The target is the sulfur carrier protein ThiS from Pseudomonadota, with the sequence: MSETLHVQLNGETRRLEPGATITALLEAERLAERRVAVEVNGEIVPRGRHAEHALRDGDKIEIVHALGGG

The binder is a nanobody, numbered here sequentially along the chain shown, and it starts as: QVQLQESGGGSVQPGGSLTLSCAASGYTSSIVAMGWFRQAPGKENEGVAAILIRFDMITYADSVKGRFTISRDNAKDTVYLRMNSLKPEDTAIYYCASMTRPRYGANAYDYWGQGTQVTVSS

Predicted starting complex, target first:
Amino acid sequence: MSETLHVQLNGETRRLEPGATITALLEAERLAERRVAVEVNGEIVPRGRHAEHALRDGDKIEIVHALGGG
Amino acid sequence: QVQLQESGGGSVQPGGSLTLSCAASGYTSSIVAMGWFRQAPGKENEGVAAILIRFDMITYADSVKGRFTISRDNAKDTVYLRMNSLKPEDTAIYYCASMTRPRYGANAYDYWGQGTQVTVSS
């Protein structure tokens, strides 16, 4: 039985499925086609690494969208 | 807590160049991103260029790529927008904005300057 992950997304608790990647998180947040910066536990994860980066329980994630609508 | 002042706007002929400046003051240590936005008459506000300071990332709108360059002077809390090959379509009020918390979605930028007019016409 897989355990749900509990992470901090921009300072708020978020539940994720086991095995969720940064790409999966971005899709769930409707940011998949957006130019975003992602930091996990204080370390920047480059866009080319999002699909392979598996998130862990307790991760602290920050997402920034530089040119979103005003 | 953060105040932004734009300068450098004006009128130019098509094909000309201008450089806009935005000086930040106040609690500038909280700034995580700075960007340029513009609003043409009768149009929605649109993002032009931004620097995500902590992420060392620069982003441009597709309509300005290759013509505009955003840069930052780390020592002075100032960002610049160098605009080359200007077109009449670039005519707008240009606003500087700052983001003081990592955010996405609407209203991610929380402090705004008063705007500076750029006019490109024959």

Every structure and every effect on binding described here was computed by modelling the complex; none was measured.

If A50G is introduced into the binder, predicted binding to the target stays about the same, so the starting design remains the template, the best design so far. Ala50 sits in CDR2, where its methyl group rests against target residues Ala66 and Leu67. Glycine has no side chain and makes only slight contact with them. So small a nonpolar loss probably costs little, and a new backbone hydrogen bond between binder Gly105 and target Gly68 may help to offset it.

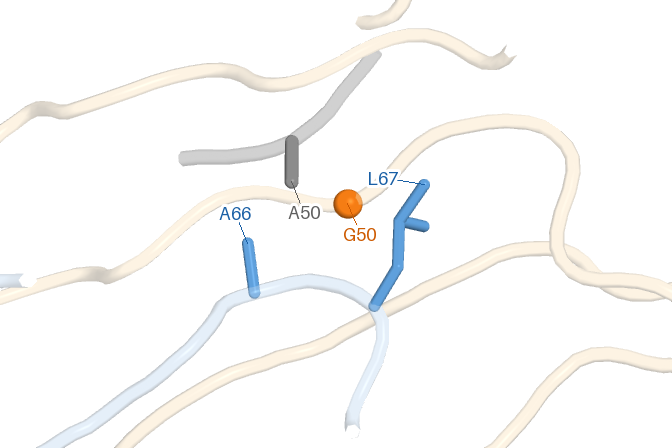
A50G in close-up, with the old side chain in gray, the new one in orange and target residues Ala66 and Leu67 in blue. The close-ups each come from a single predicted structure, whose polar contacts are dashed; some don't hold up in repeat predictions, and the text doesn't count them.

The next round combines two CDR2 replacements, L52I and F55A. Binding to the target after this pair is, tentatively, predicted to be greatly improved, and both replacements enter the template. Leu52 lies against target Val64 and Ala66; Ile52 keeps those contacts and adds Ala37. Phe55 covers target Ala37, Glu39, Ile44 and Val64, whereas Ala55 only grazes Ala37 and Ile44. Meanwhile binder Arg54, already in a salt bridge with target Glu39, gains a hydrogen bond to the backbone of Gly42. Possibly the smaller residue at 55 leaves Arg54 freer to make its polar contacts, but the round does not separate the two replacements.

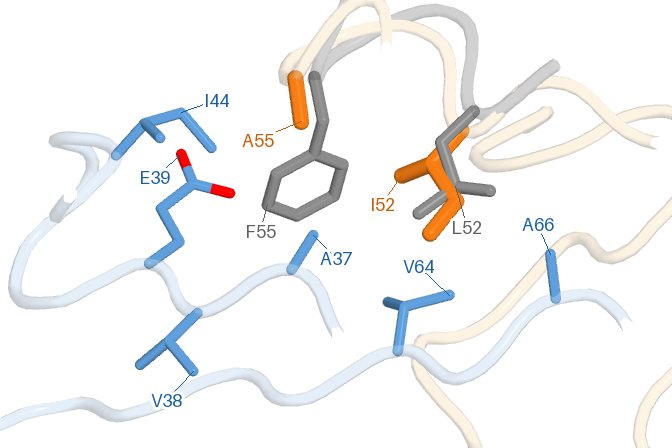
L52I and F55A in close-up, with target residues Ala37, Val38, Glu39, Ile44, Val64 and Ala66.

Were the binder to take on M57W together with R103L, the predicted result would be a large loss of binding, and the template stands. Met57, in CDR2, lies along target Arg35, Val36 and Ala37; Arg103, in CDR3, pairs backbone to backbone with target His65. The model settles on no reliable placement for the double variant, so its new contacts cannot be read. Tryptophan is much bulkier than methionine and may not fit, but the loss cannot be assigned to either replacement.

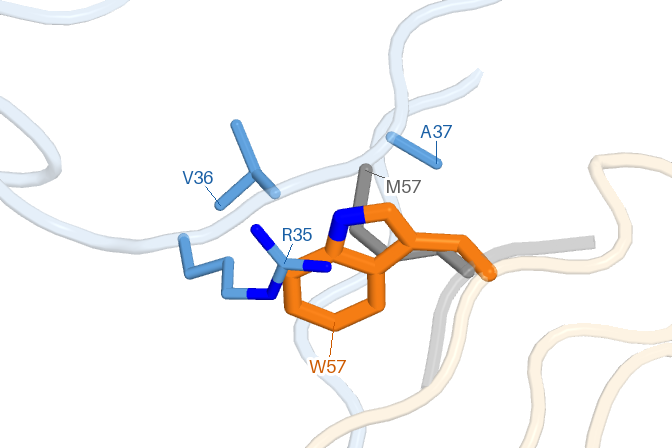
M57W laid onto the earlier design's pose, near target residues Arg35, Val36 and Ala37.

Binding-wise, the variant carrying R103P and G105R is predicted to be severely impaired, and neither replacement is kept. Both fall in CDR3. Arg103 contributes its backbone hydrogen bond with target His65, while Gly105 lightly touches target Gly68, Gly69 and Gly70. Again the modelled complex is too uncertain to show what replaces these contacts. Proline stiffens the backbone and arginine brings bulk and charge to a spot held by glycine; either could disturb the loop, and the pair leaves the question open.

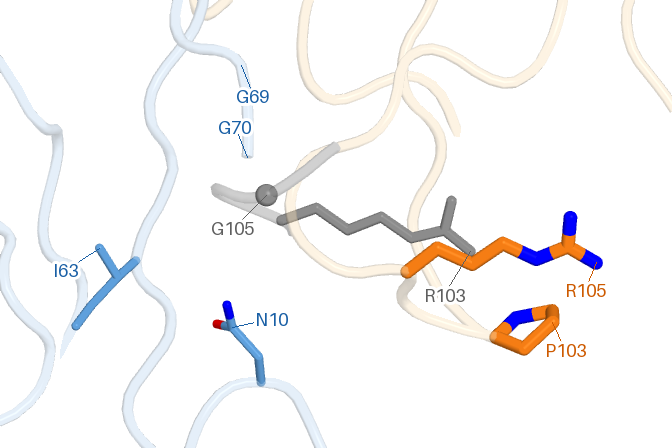
R103P and G105R laid onto the earlier design's pose, near target residues Asn10, Ile63, Gly69 and Gly70.

If A50F and R54Y are introduced into the binder, binding to the target is predicted to weaken greatly, so the template is unchanged. Ala50 fills a small space against target Ala66 and Leu67. Arg54 holds a salt bridge with target Glu39 and a hydrogen bond to the backbone of Gly42. Tyrosine cannot form that salt bridge, being uncharged, and phenylalanine is far larger than alanine. No trustworthy arrangement emerges for the variant, and the two effects remain entangled.

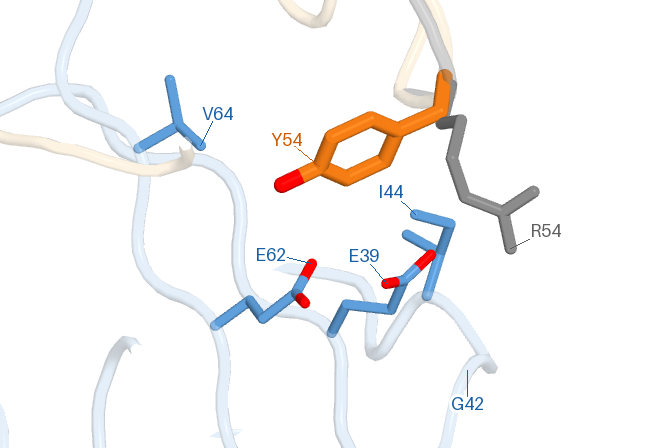
R54Y in close-up, with target residues Glu39, Gly42, Ile44, Glu62 and Val64.

Binding to the target after Y109G, a single replacement in CDR3, is tentatively predicted to be much reduced, and Tyr109 stays in the template. In the template, its side chain lies on target Ala66 and hydrogen-bonds to that residue's backbone. Glycine can do neither, having no side chain. The model no longer finds a dependable position for the binder, which suggests that Tyr109 does much to hold the complex together.

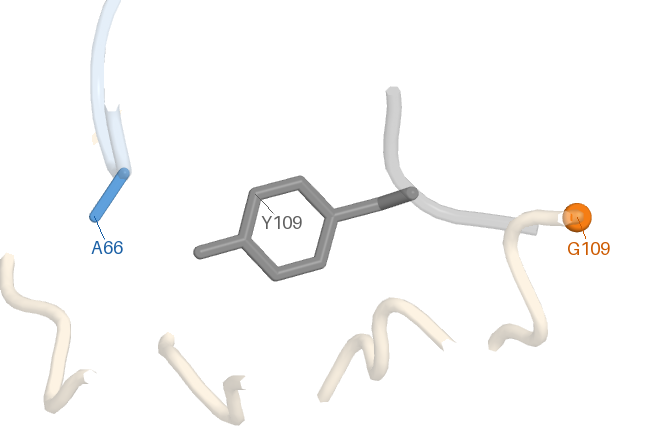
Y109G laid onto the earlier design's pose, beside target residue Ala66.

Were the binder to take on Y104L and G105T, the predicted result would be a loss of binding, plain rather than large, and the template is retained. Tyr104, in CDR3, hydrogen-bonds to target Glu29, on a helix, and lies against Glu29, Leu31 and Ile63. Leu104 still meets Glu29 and Ile63 and adds Leu9 and Asn10, but has no polar group to bond with Glu29. Thr105 touches only Gly69, and lightly. The backbone bond between binder Arg103 and target His65 also disappears. The lost hydrogen bonds are a plausible cause, though the replacements are not separated.

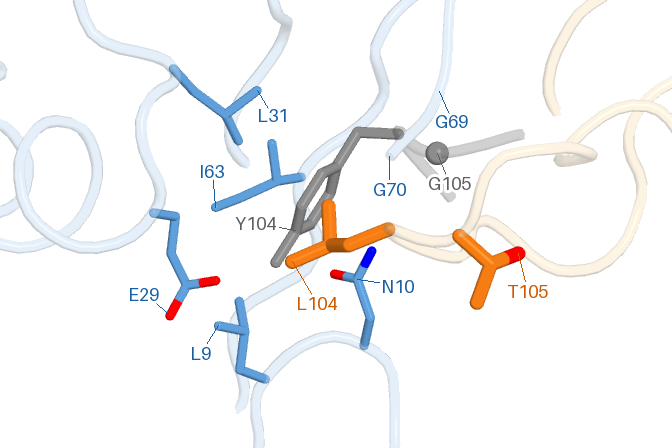
Y104L and G105T in close-up, with target residues Leu9, Asn10, Glu29, Leu31, Ile63, Gly69 and Gly70.

Binding-wise, the variant with I58Y and Y109R is predicted to be severely impaired, and the template does not change. Ile58, in CDR2, contributes a backbone hydrogen bond to target Arg35, while Tyr109 both covers target Ala66 and bonds to its backbone. Arginine at 109 exchanges an aromatic ring for a charged, flexible chain beside a small nonpolar residue, a poor match on simple chemical grounds. The model gives no firm placement, however, and I58Y may share in the loss.

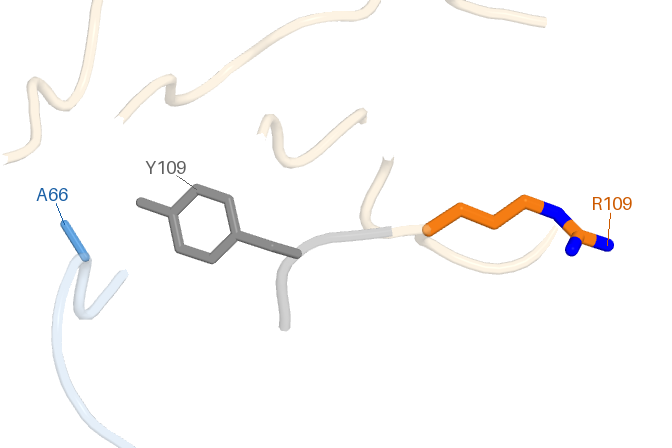
Y109R laid onto the earlier design's pose, beside target residue Ala66.

If Y104I is introduced into the binder on its own, binding to the target is predicted to weaken greatly, and Tyr104 is kept. Ile104 lies against target Leu31, Ile63, Val64 and His65, so nonpolar contact is not lacking. What disappears is the hydrogen bond to target Glu29, along with a backbone bond from binder Pro102 to target Asn10. The likely lesson is that greasy contact alone does not replace a side chain that can also hydrogen-bond.

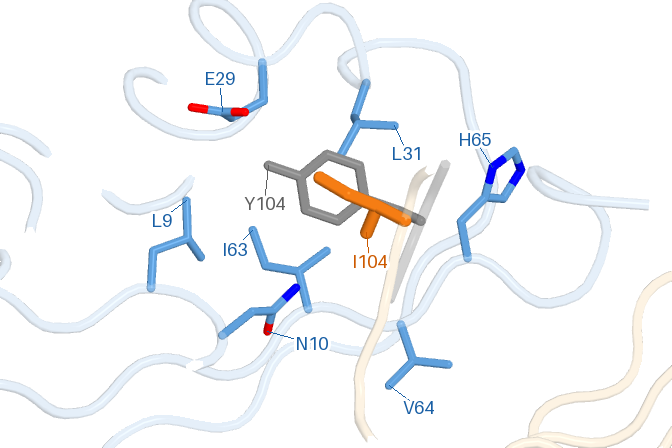
Y104I in close-up, with target residues Leu9, Asn10, Glu29, Leu31, Ile63, Val64 and His65.

Binding to the target after Y104V and Y109F is, tentatively, predicted to be reduced, and the template holds. Val104 contacts target Leu31, Ile63, Val64 and His65, but loses the hydrogen bond to Glu29. Phe109 keeps its ring on target Ala66, yet lacks the hydroxyl group and with it the bond to Ala66's backbone. Both replacements thus give up a polar contact while preserving nonpolar ones, which may explain the loss; their separate shares are unknown.

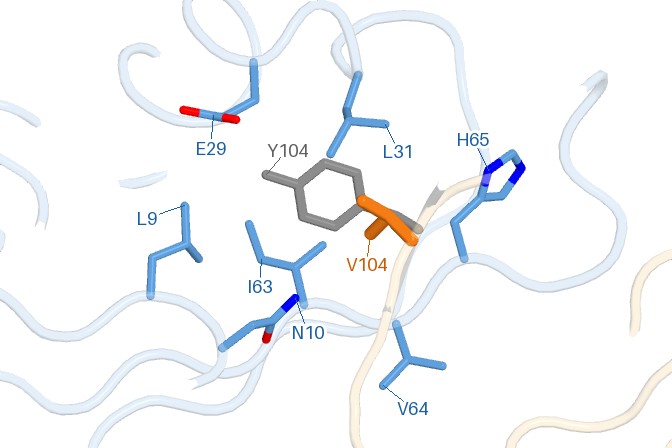
Y104V in close-up, with target residues Leu9, Asn10, Glu29, Leu31, Ile63, Val64 and His65.

Were the binder to take on I52L and P102S, the result would be a large predicted loss of binding, leaving the template as it was. Ile52 touches target Ala37, Val64 and Ala66. Pro102, in CDR3, makes a backbone hydrogen bond to target Asn10 and rests against Glu62. Serine is smaller and more polar than proline, whereas leucine and isoleucine differ mainly in shape. The variant has no reliable modelled pose, so nothing in its contacts says which replacement matters more.

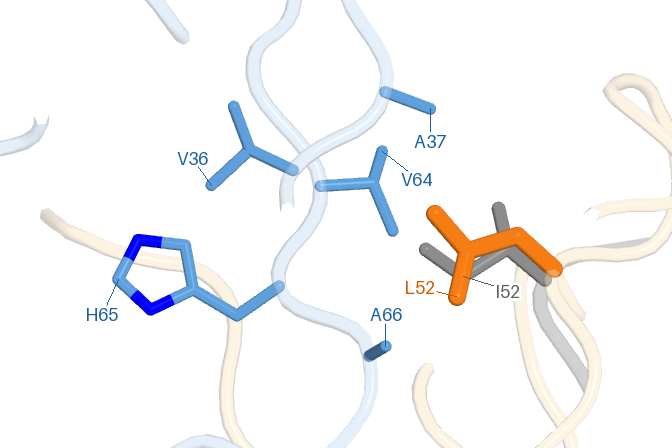
I52L laid out in close-up, with target residues Val36, Ala37, Val64, His65 and Ala66.

Binding-wise, the variant with I58L and T59I, neighbors in CDR2, is predicted to be improved, and both replacements join the template. Ile58 had offered a backbone hydrogen bond to target Arg35; Leu58 shows no lasting contact. Thr59 had hydrogen-bonded to Arg35 and lain against Leu67; Ile59 keeps only the contact with Leu67. On paper, then, contacts are lost. The more nonpolar Ile59 may suit Leu67 better, but the listed contacts do not really account for the gain, nor show which replacement brings it.

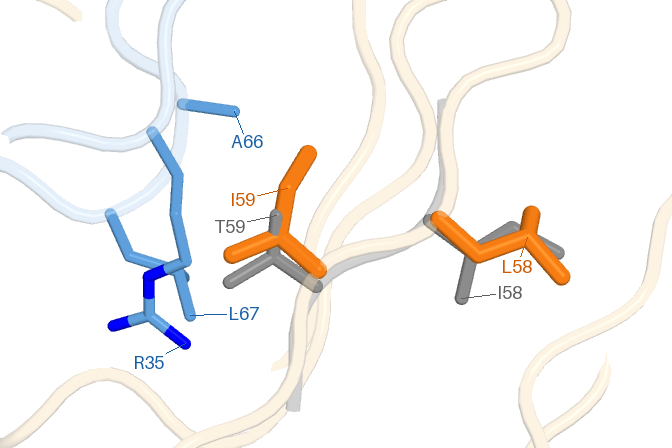
I58L and T59I in close-up, with target residues Arg35, Ala66 and Leu67.

If Y104H is introduced into the binder, binding to the target is predicted to weaken, and the template keeps its tyrosine. His104 still lies against target Glu29, Leu31 and Ile63, but the hydrogen bond to Glu29 and the contact with His65 are gone. Histidine is aromatic and polar, yet its ring is smaller than tyrosine's and has no hydroxyl group. That probably makes it an incomplete substitute here.

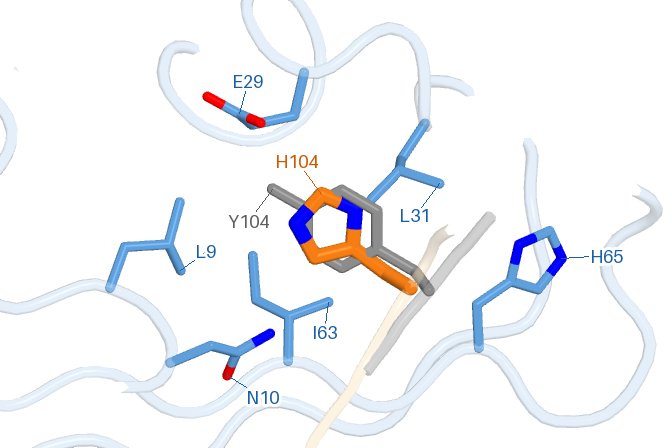
Y104H in close-up, with target residues Leu9, Asn10, Glu29, Leu31, Ile63 and His65.

Binding to the target after I59T and Y104R is tentatively predicted to be much reduced, so both positions stay as they are in the template. Thr59 retains the contact with target Leu67. Arg104 abandons Glu29, Leu31, Ile63 and His65, brushing only Asn10 and Glu12. Backbone bonds from binder Pro102 to target Asn10 and between binder Arg103 and target His65 vanish too, despite new contacts made by binder Asn107 with His65. Losing tyrosine's aromatic surface is a likely contributor, though I59T is not excluded.

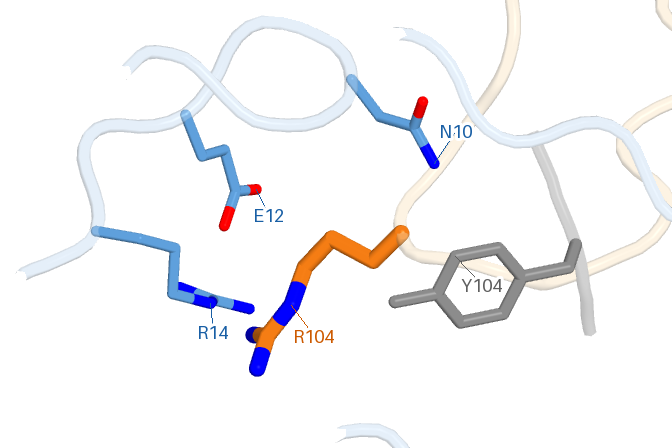
Y104R with the old binder laid onto the new pose, near target residues Asn10, Glu12 and Arg14.

Were the binder to take on R54Y alone, the predicted result would be a large loss of binding, and Arg54 remains. Tyr54 actually spreads over more nonpolar surface, meeting target Ala37, Glu39, Ile44 and Val64. But it forms neither the salt bridge with Glu39 nor the hydrogen bond to the backbone of Gly42. The inference is that, opposite an acidic residue, positive charge counts for more than added aromatic contact.

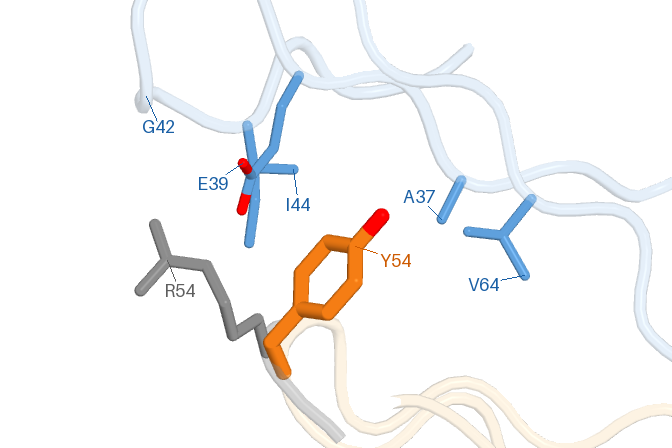
R54Y in close-up, with target residues Ala37, Glu39, Gly42, Ile44 and Val64.

Binding-wise, the variant with P102Q and Y104P is predicted to be severely impaired, and the template carries on unaltered. Gln102 finds no lasting partner where Pro102 had met target Asn10 and Glu62. Pro104 reaches only target Gly11, giving up tyrosine's hydrogen bond and broad contacts. A new salt bridge between binder Arg101 and target Glu62 does not make up for this in the prediction. Proline has neither an aromatic ring nor a hydroxyl group, a probable handicap at 104, but the pair is not resolved.

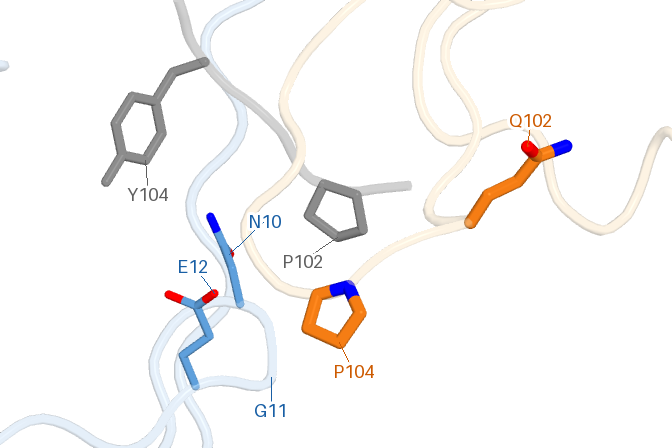
P102Q and Y104P with the old binder laid onto the new pose, near target residues Asn10, Gly11 and Glu12.

If I52Y and A55E are introduced into the binder, binding to the target is predicted to weaken greatly, and the template is not replaced. Ile52 sits against target Ala37, Val64 and Ala66, and Ala55 against Ile44. Tyrosine is larger and more polar than isoleucine; glutamate places negative charge close to nonpolar Ile44 and not far from acidic Glu39. Either could be unfavorable, but the modelled pose is too unsure to tell them apart.

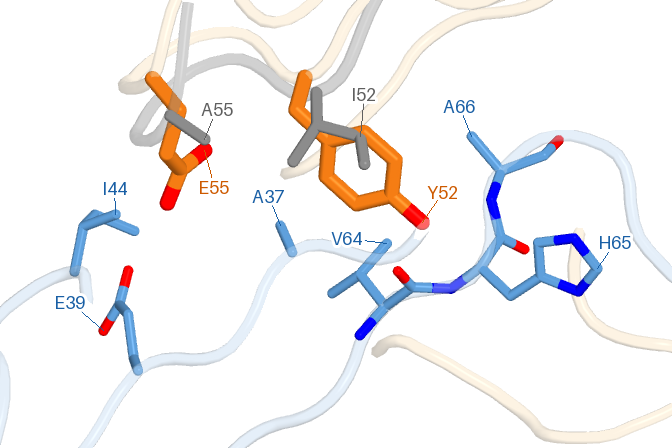
I52Y and A55E laid onto the earlier design's pose, near target residues Ala37, Glu39, Ile44, Val64, His65 and Ala66.

Binding to the target after R103G is, tentatively, predicted to be improved, and Gly103 enters the template. The backbone hydrogen bond with target His65 survives, since it never depended on the arginine side chain. Binder Gly105 gains a backbone bond with His65 as well, while Pro102 loses its own to target Asn10. Glycine's flexibility may let this part of CDR3 settle more closely against the target.

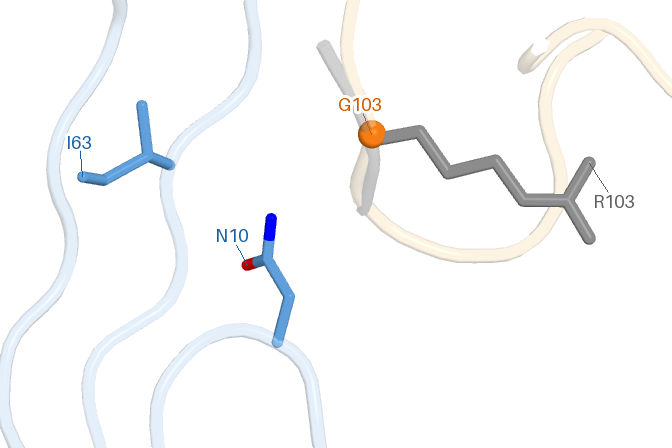
R103G in close-up, with target residues Asn10 and Ile63.

That variant is the best design overall, and its binding is predicted to be far better than that of the starting design. It carries L52I, F55A, I58L, T59I and R103G: QVQLQESGGGSVQPGGSLTLSCAASGYTSSIVAMGWFRQAPGKENEGVAAIIIRADMLIYADSVKGRFTISRDNAKDTVYLRMNSLKPEDTAIYYCASMTRPGYGANAYDYWGQGTQVTVSS

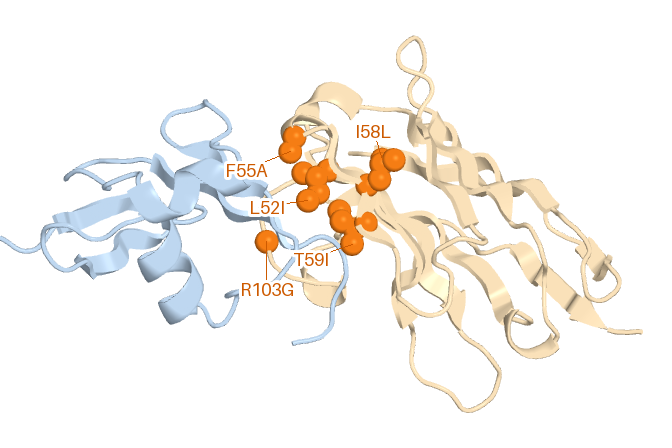
The whole final complex, with the target in pale blue, the binder in pale orange and the side chains that differ from the start as orange spheres.

For a binder to this face of ThiS, the predictions favor a few polar anchors set among modest nonpolar contacts. The clearest anchors are Tyr104, Tyr109 and Arg54. Position 104 needs an aromatic side chain that also hydrogen-bonds to target Glu29: isoleucine and histidine each fall short alone, and leucine, valine, arginine and proline do so in combinations. Position 109 wants tyrosine's ring on target Ala66 and its bond to that residue's backbone; glycine alone is very costly. Position 54 calls for positive charge facing target Glu39, which tyrosine cannot supply.

Around these anchors, size matters. Position 50 accepts alanine or glycine about equally, and isoleucine at 52 suits the nonpolar patch of Ala37, Val64 and Ala66. Alanine at 55 and the Leu58–Ile59 pair belong to improved designs, though their individual contributions are unproven. In CDR3, position 103 works through its backbone and favors glycine over arginine.

The predictions advise against trading the hydrogen bonds of Tyr104 or Tyr109 for purely nonpolar contact, or the charge of Arg54 for an aromatic ring. Bulk at 50 or 57, negative charge at 55, and changes to Pro102 or Gly105 also deserve caution, but more tentatively, because each was tried only alongside another replacement.